Student: How does a binder hold a surface where acidic loops and basic strand residues lie among small hydrophobic patches?

Tutor: It has to complement the charges, cover the nonpolar spots and give buried polar groups a partner. Our target, a carboxypeptidase regulatory-like domain-containing protein, poses that problem to a helical minibinder of 92 residues. The structures here are modelled, so every effect on binding is a prediction.

Student: The target sequence is MTWITLFGVAIVVPALYHYPKAYATPVHAHDRACSVASLKGTYAFRRTGVNNVAGGPIAQIGIAVFNGDGTRGPIRTSRSTNGEIRDWTDVPPSGSYTVDPDCTGSFFDADGTKSNNVVVLDGGKRFFLLSVAPDTITVEEGHRFEGAD

The starting binder, our first working design, is MRLSRSERRELDIRIVRYVAERLARYAAMQMPPEKREELERLLAEFKDNPNEENFERLKEFARKFMDFDDYISAIDPDFEFSFRRLMRILRR

Backbone model:
């Protein structure tokens, strides 16, 4: 009875029964607190889906630079829109982004319009984007392949 | 898998309105406040009657304050396709 009647142990046991802690403490939440600095370096990306404003189904790949301070760097990209090809094109730096401590964030165009939501993964080595433009169902993923200079 | 004729027309109207709204939003950033009222009137006229003449009036006013090549570059690289689609819709 001494083990069962130890008040500190008994209190801890009932708390564990009512509040299962295993699923309430995700392994990755504390290891990967994020910020704008998490998204820094040169990333290869691909984007797919449907952009009805631009002309229908799209497929796109490219290289994007993020500066780690909430500003976006240049992009070099190639895209098919319903079979019409834009060959490799350089896009100058434009717009901004946010990343919150929970590793979610947003991309903004130069006019302040929110263009995408973002999830940052693996301490910034990867990201997913979802377009929030009207009549558009596109997703993008990116992978860092050059260091965070 | 085809849109009906009315669904296609409704989508076309949404497309041209959205493209014009984005153009006007960027142009407004480059304007003194007193010019924005005229911009909003031209935008509303285009949205009420989307045609090439009304778009040209909006575009020519906006162009006094911004460069279209800079707008396309600065806003979204995909917007180039959206602008071309607008022109195709309006020219029908």
């Amino acid at each position: 009875m001494t083990w069962i009647t130890l008040f500190g142990v008994a209190i801890v046991v009932p708390a564990l029964y009512h509040y299962p802690k295993a699923y309430a403490t995700p392994v990755h939440a504390h290891d990967r607190a994020c910020s704008v600095a998490s998204l820094k370096g040169t990333y290869a990306f691909r984007r797919t889906g449907v952009n009805n404003v631009a002309g229908g189904p799209i497929a796109q790949i490219g290289i994007a630079v993020f500066n780690g301070d909430g500003t976006r760097g240049p992009i070099r990209t190639s895209r098919s829109t319903n079979g019409e090809i834009r060959d490799w094109t350089d896009v100058p730096p434009s717009g901004s982004y946010t990343v919150d401590p929970d590793c979610t964030g947003s991309f903004f165009d130069a006019d302040g319009t929110k263009s995408n939501n973002v999830v940052v993964l693996d301490g910034g080595k990867r990201f997913f984007l979802l377009s929030v433009a009207p009549d558009t169902i596109t997703v993008e993923e990116g992978h860092r392949f050059e260091g965070a200079d | 898998m085809r849109l009906s004729r009315s669904e296609r027309r409704e989508l076309d109207i949404r497309i041209v309105r959205y493209v014009a709204e984005r153009l006007a939003r960027y142009a407004a950033m480059q304007m003194p406040p007193e010019k924005r009222e005229e911009l909003e009137r031209l935008l509303a006229e285009f949205k009420d009657n989307p045609n090439e003449e009304n778009f040209e009036r909006l575009k020519e006013f906006a162009r006094k304050f911004m460069d279209f090549d800079d707008y396309i570059s600065a806003i979204d690289p995909d917007f180039e396709f959206s602008f071309r689609r607008l022109m195709r819709i309006l020219r029908r």

What happens with binder changes I15->K, I75->R, P77->M and S82->V?

Tutor: The design comes out far behind in the prediction. R75, in helix 4, leaves the target's A110 and D111 for a salt bridge with E140, close to the like charges of R47 and R72. M77, in helix 5, loses proline's contacts with target R86 and V91. K15 adds target D135 to its neighbours, and V82 moves from V53 to A54. The pose shifts and binder R14 loses its salt bridge to D135, so the new contacts seem a poor trade.

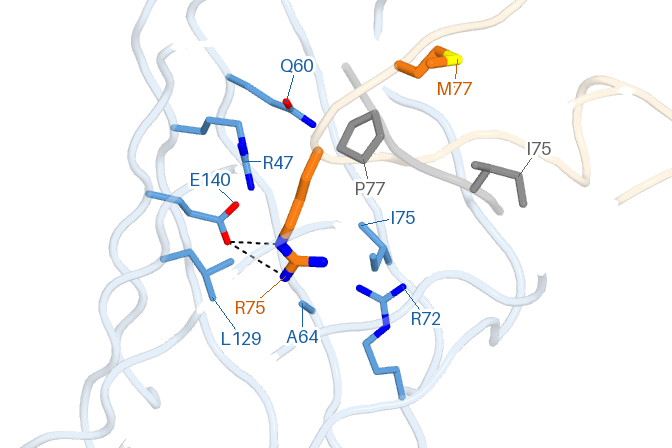
I75->R and P77->M near target R47, R72 and E140, with the old binder laid onto the new pose, old side chains gray, new ones orange and target residues blue. The close-ups each come from a single predicted structure, whose polar contacts are dashed; the discussion ignores those that don't recur across predictions.

Student: What about R14->S, I75->T, D78->T and E80->D?

Tutor: The modelled interface deteriorates sharply, and the binder cannot be placed reliably. In the working design, R14 in helix 1 pairs with target D135, I75 touches A110 and D111, D78 pairs with R47, R79 and R86, and E80 also with R86. Removing charges at 14 and 78 plausibly costs those pairings, though no single change can be blamed.

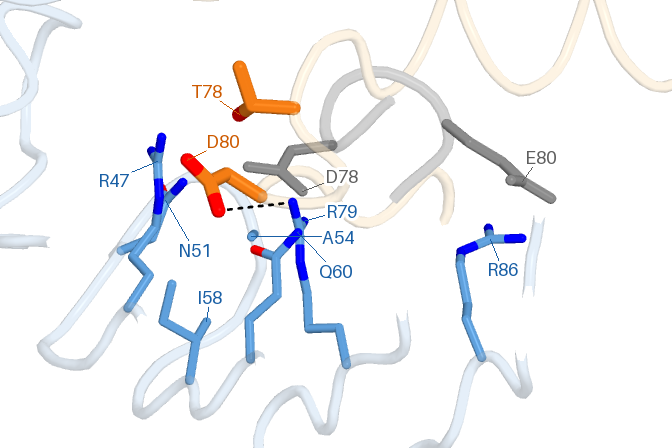
D78->T and E80->D with target R47, R79 and R86.

Student: And Y18->Q with S82->A?

Tutor: This design is much less likely to bind, by the model, and has no dependable pose. Binder Y18, in helix 1, lies against target V53 and P134, and S82 also touches V53. Glutamine lacks a broad ring to cover that nonpolar patch, which may be the cause, but the changes are not separated here.

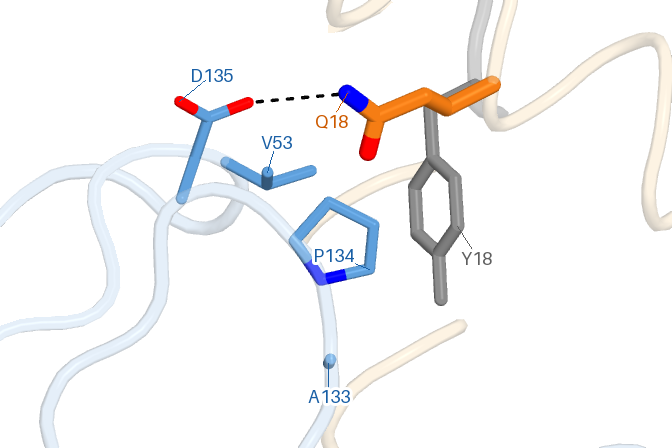
Y18->Q with target V53, P134 and D135.

Student: How does Y18->D with R84->E fare?

Tutor: It falls far behind in the prediction, with no trustworthy placement. Aspartate would put a charge against the target's nonpolar V53 and P134. Binder R84, in helix 5, forms a salt bridge with the target's E84, which glutamate would turn into repulsion. Either could matter.

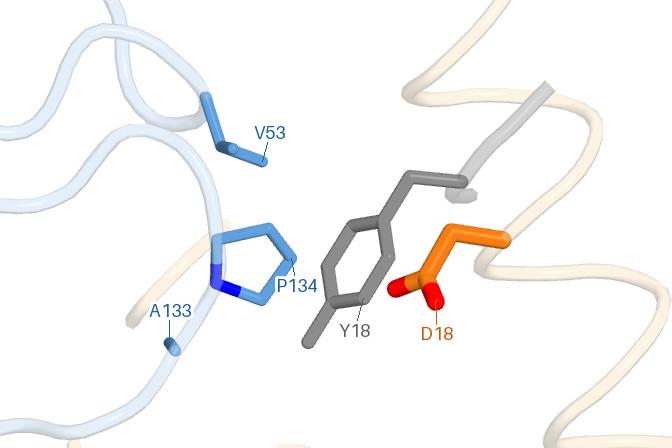
Y18->D with target V53, A133 and P134.

Student: Suppose we make L11->H, I75->Y, D78->W and R85->Y.

Tutor: The modelled interface deteriorates greatly. H11, in helix 1, hydrogen bonds to target D135 but gives up leucine's contact with N52. Y75 moves to target P92, and Y85 from G55 to V53. W78 rests against R47, without aspartate's salt bridges. Binder E80 gains one to target R79, but backbone hydrogen bonds to S94 and R86 go. The added rings apparently cannot replace the lost polar contacts.

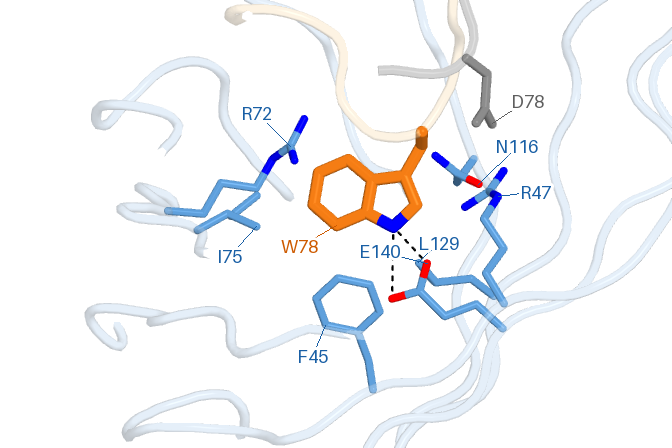
D78->W near target F45, R47 and R72, with the old binder laid onto the new pose.

Student: What does R14->K do alone?

Tutor: It leaves the design far behind in the prediction. Lysine keeps the salt bridge to target D135, while binder L11 loses N52 and D78 loses its pairing with R86. Arginine's longer reach and flat guanidinium may position the helix better, but the contacts do not really explain so large a drop.

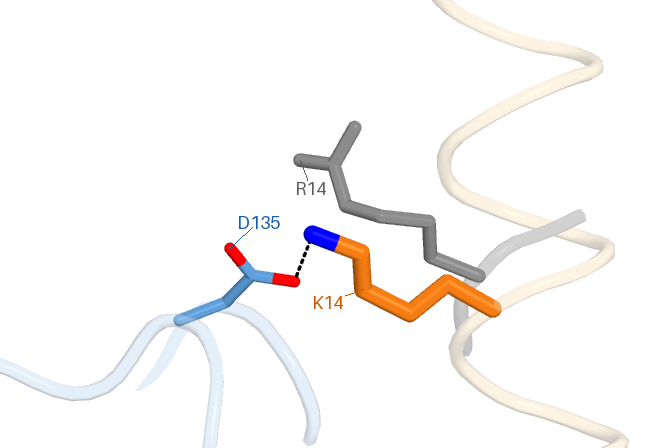
R14->K with target D135.

Student: And A74->L?

Tutor: The prediction is about level. This helix 4 position keeps its backbone hydrogen bond to target S94, which needs no particular side chain, and leucine adds contact with P92. There seems to be room but little reward, so alanine stays.

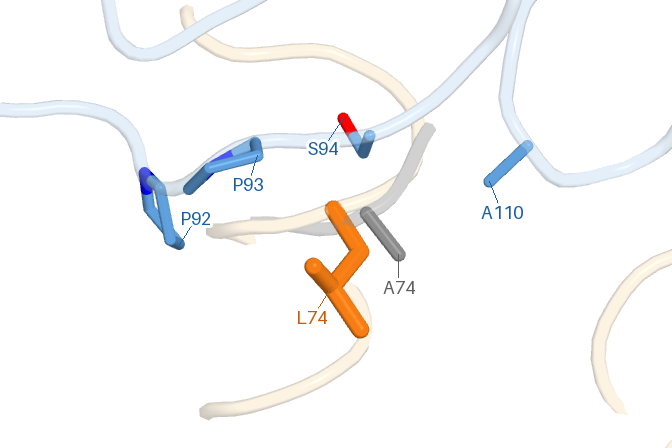
A74->L with target P92 and S94.

Student: What about F81->W?

Tutor: The design is less likely to bind, by the model. Binder F81, in helix 5, nestles among target A54, R79, T81, E84 and R86, whose nonpolar portions can line a ring. Tryptophan keeps only A54 and E84, suggesting that its double ring is too bulky to settle in.

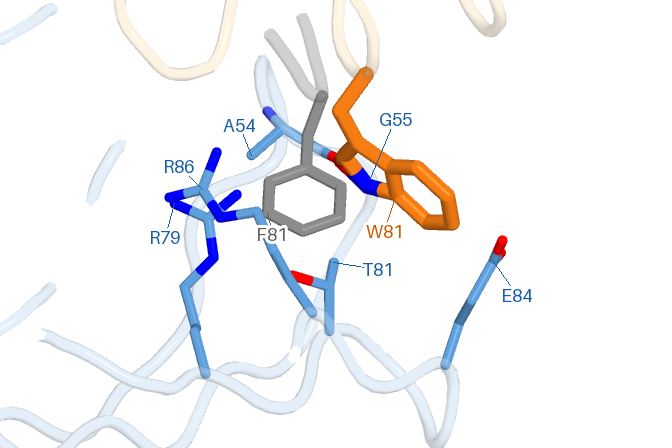
F81->W with target A54, R79, T81, E84 and R86.

Student: How about R25->K with D76->N?

Tutor: The modelled interface improves, and both changes enter the working design. In helix 1, K25 stays against target D111, trading arginine's hydrogen bond to that backbone for one to T113. The binder's loop residue D76 sits near target D109, acid beside acid, whereas neutral N76 makes no lasting contact. Relieving that repulsion may help, though the credit is shared. The gain comes despite binder D78 losing R79 and P77 losing its bond to R86.

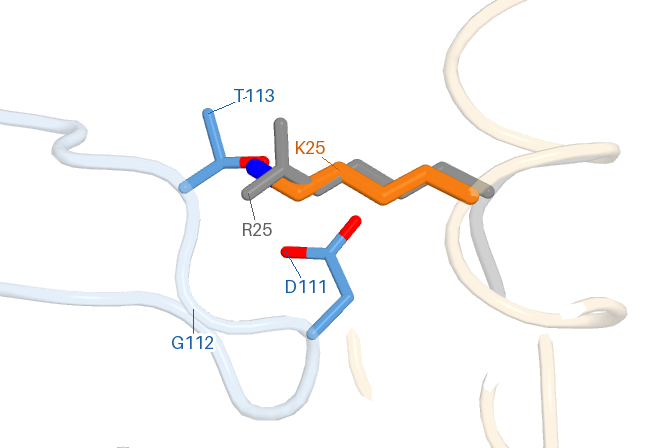
R25->K with target D111, G112 and T113.

Student: What follows from I15->V, M29->Q, R63->K and S82->A?

Tutor: This design comes out ahead in the prediction and becomes the working design. Q29, in helix 1, keeps methionine's contact with target D111 and adds a hydrogen bond to its backbone. V15 keeps target V53 but releases N52, A82 now touches V53, and position 63 in helix 3 stays off the interface. The pose shifts, restoring the links from binder P77 to R86 and D78 to R79. The changes cannot be credited separately, but seeing S82->A here casts more suspicion on Y18->Q for the earlier loss.

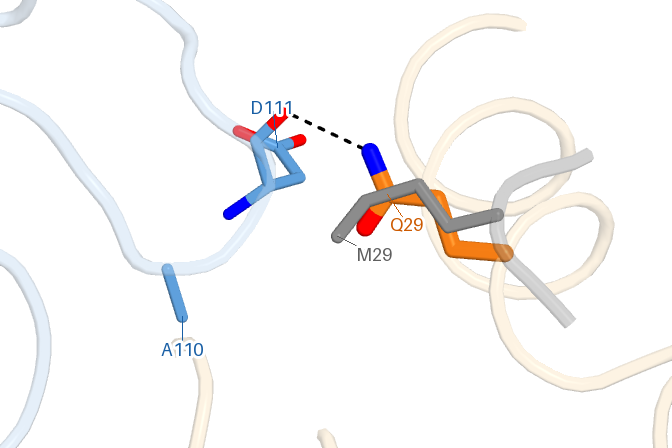
M29->Q with target A110 and D111.

Student: What does F81->Y do?

Tutor: The modelled interface holds about steady, so phenylalanine stays. Tyrosine keeps most of the same neighbours and hydrogen bonds to target R86, but loses E84, while binder P77 loses its own bond to R86. The site seems to accept either single ring more readily than tryptophan.

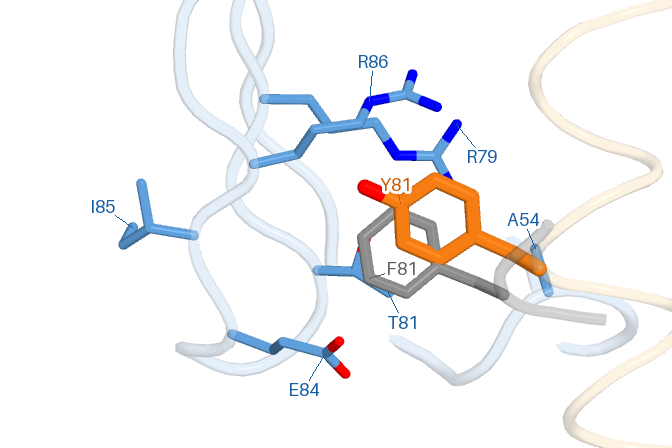
F81->Y with target A54, R79, T81 and R86.

Student: And R85->N?

Tutor: The design is more likely to bind, by the model, and N85 joins the working design. Arginine at this helix 5 position only leans on target G55. Asparagine touches A54 and G55 and hydrogen bonds to the backbone of N52 and V53. As this is a lone change, the gain is its own, probably because a short amide suits that loop's exposed backbone.

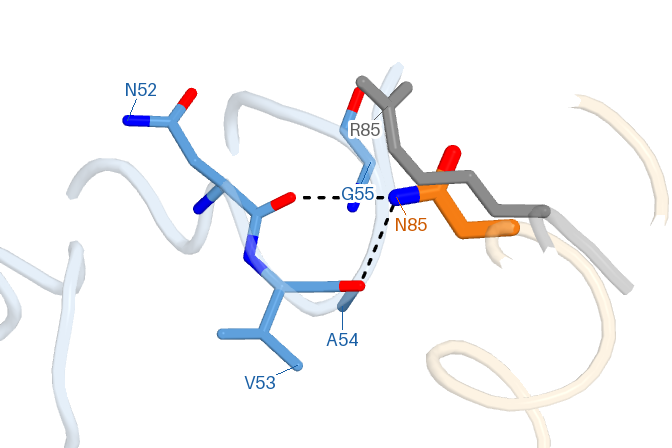
R85->N with target N52, V53, A54 and G55.

Student: What about L11->E, Y18->H, K25->Q and D78->S?

Tutor: It drops far behind in the prediction, and its pose is too uncertain to read. E11 would put an acid beside target D135, and H18 offers V53 and P134 a smaller, more polar ring. Q25 removes a positive charge near D111, and S78 cannot form a salt bridge with R79. Any of these could contribute.

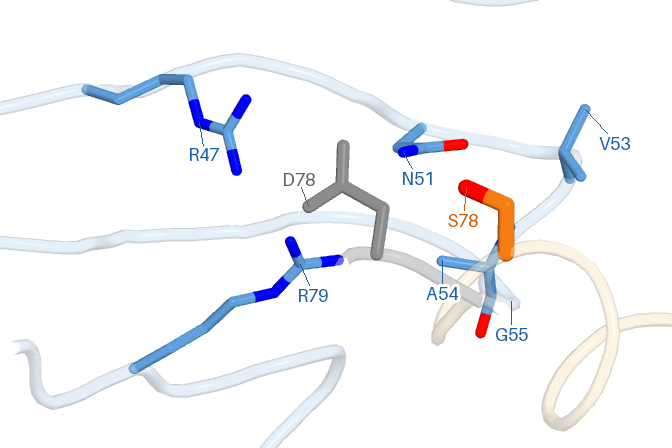
D78->S near target R47 and R79, with the variant laid onto the earlier design's pose.

Student: Suppose we make Y18->W, Q29->N, A74->V and E80->W.

Tutor: The modelled interface deteriorates substantially. W18 still covers target V53 and P134. V74 reaches P92 and W80 lies against R86, where the old residues only graze S94 and R86. The shorter N29, however, loses the hydrogen bond to D111, and binder P77 loses its bond to R86. Those losses may contribute, but the contacts do not account for the size of the fall.

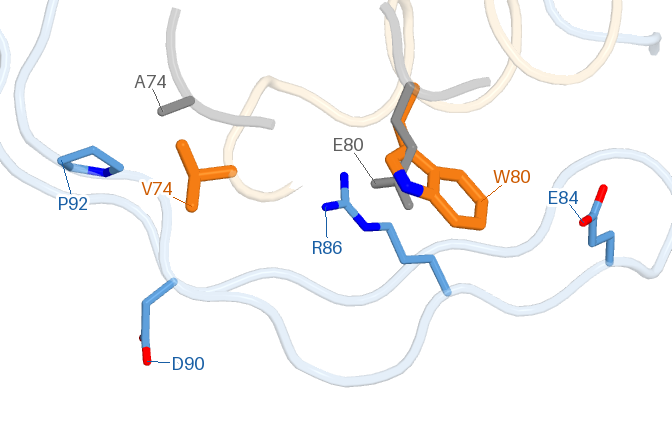
A74->V and E80->W with target R86 and P92.

Student: And L11->D, Y18->E, K25->E and I75->F?

Tutor: That design is far less likely to bind, by the model, and finds no reliable pose. Helix 1 would present D11 to target D135, E25 to D111, and E18 to the nonpolar V53 and P134. F75 enlarges a residue that only brushes target S94 and A110. Charge mismatch is a reasonable inference, though nothing isolates it.

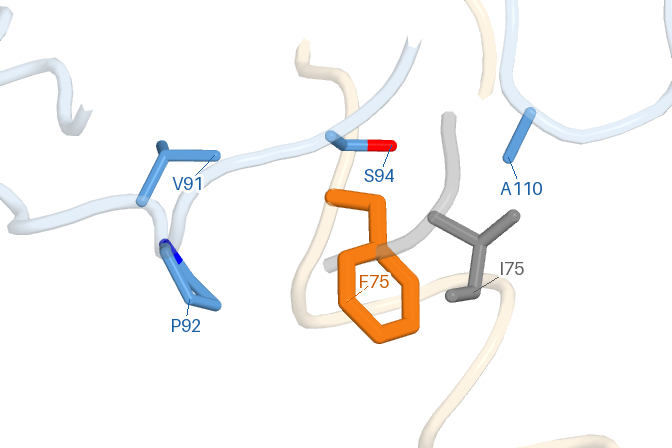
I75->F near target P92, S94 and A110, with the variant laid onto the earlier design's pose.

Student: Which design is best overall?

Tutor: The one carrying I15->V, R25->K, M29->Q, R63->K, D76->N, S82->A and R85->N. It comes out far ahead of the start in the prediction, with a confidently modelled interface.

Its sequence is MRLSRSERRELDIRVVRYVAERLAKYAAQQMPPEKREELERLLAEFKDNPNEENFERLKEFAKKFMDFDDYISAINPDFEFAFRNLMRILRR

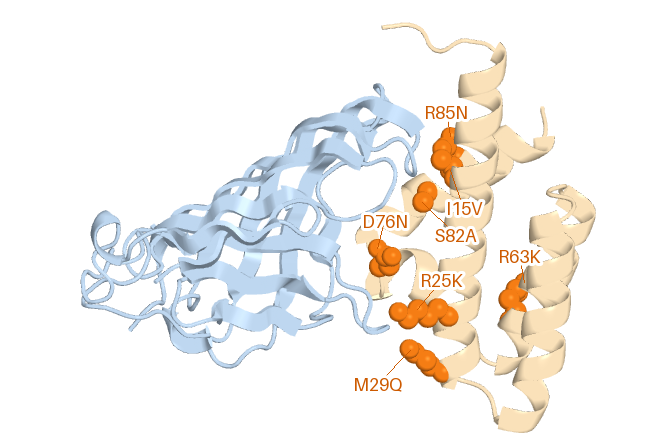
The whole final complex, with the target pale blue, the binder pale orange and side chains that differ from the start as orange spheres.

Student: So what does this target want from a binder?

Tutor: Along helix 1, the predictions favor positive charges facing the target's acids: R14 at D135, R22 at D109 and D111, and K25 beside D111. Q29 reaches that loop's backbone, and L11 rests against N52 and D135. Binder V15 and Y18, with A82 from helix 5, cover target V53, and Y18 also covers P134. Every design replacing that tyrosine falls far behind, though always with other changes present.

Along helix 5, they favor a single aromatic ring at 81 and a short amide at 85 for the backbone of target N52 and V53. The best design also keeps P77 against target V91 and R86, an acid at 78 for R79, and arginines at 84 and 88 for the target's E84.

They argue against lysine at 14 and tryptophan at 81. Less certainly, since the evidence comes from combined changes, they discourage acids facing the target's acidic loops, polar replacements at 18, and giving up the negative charge at 78.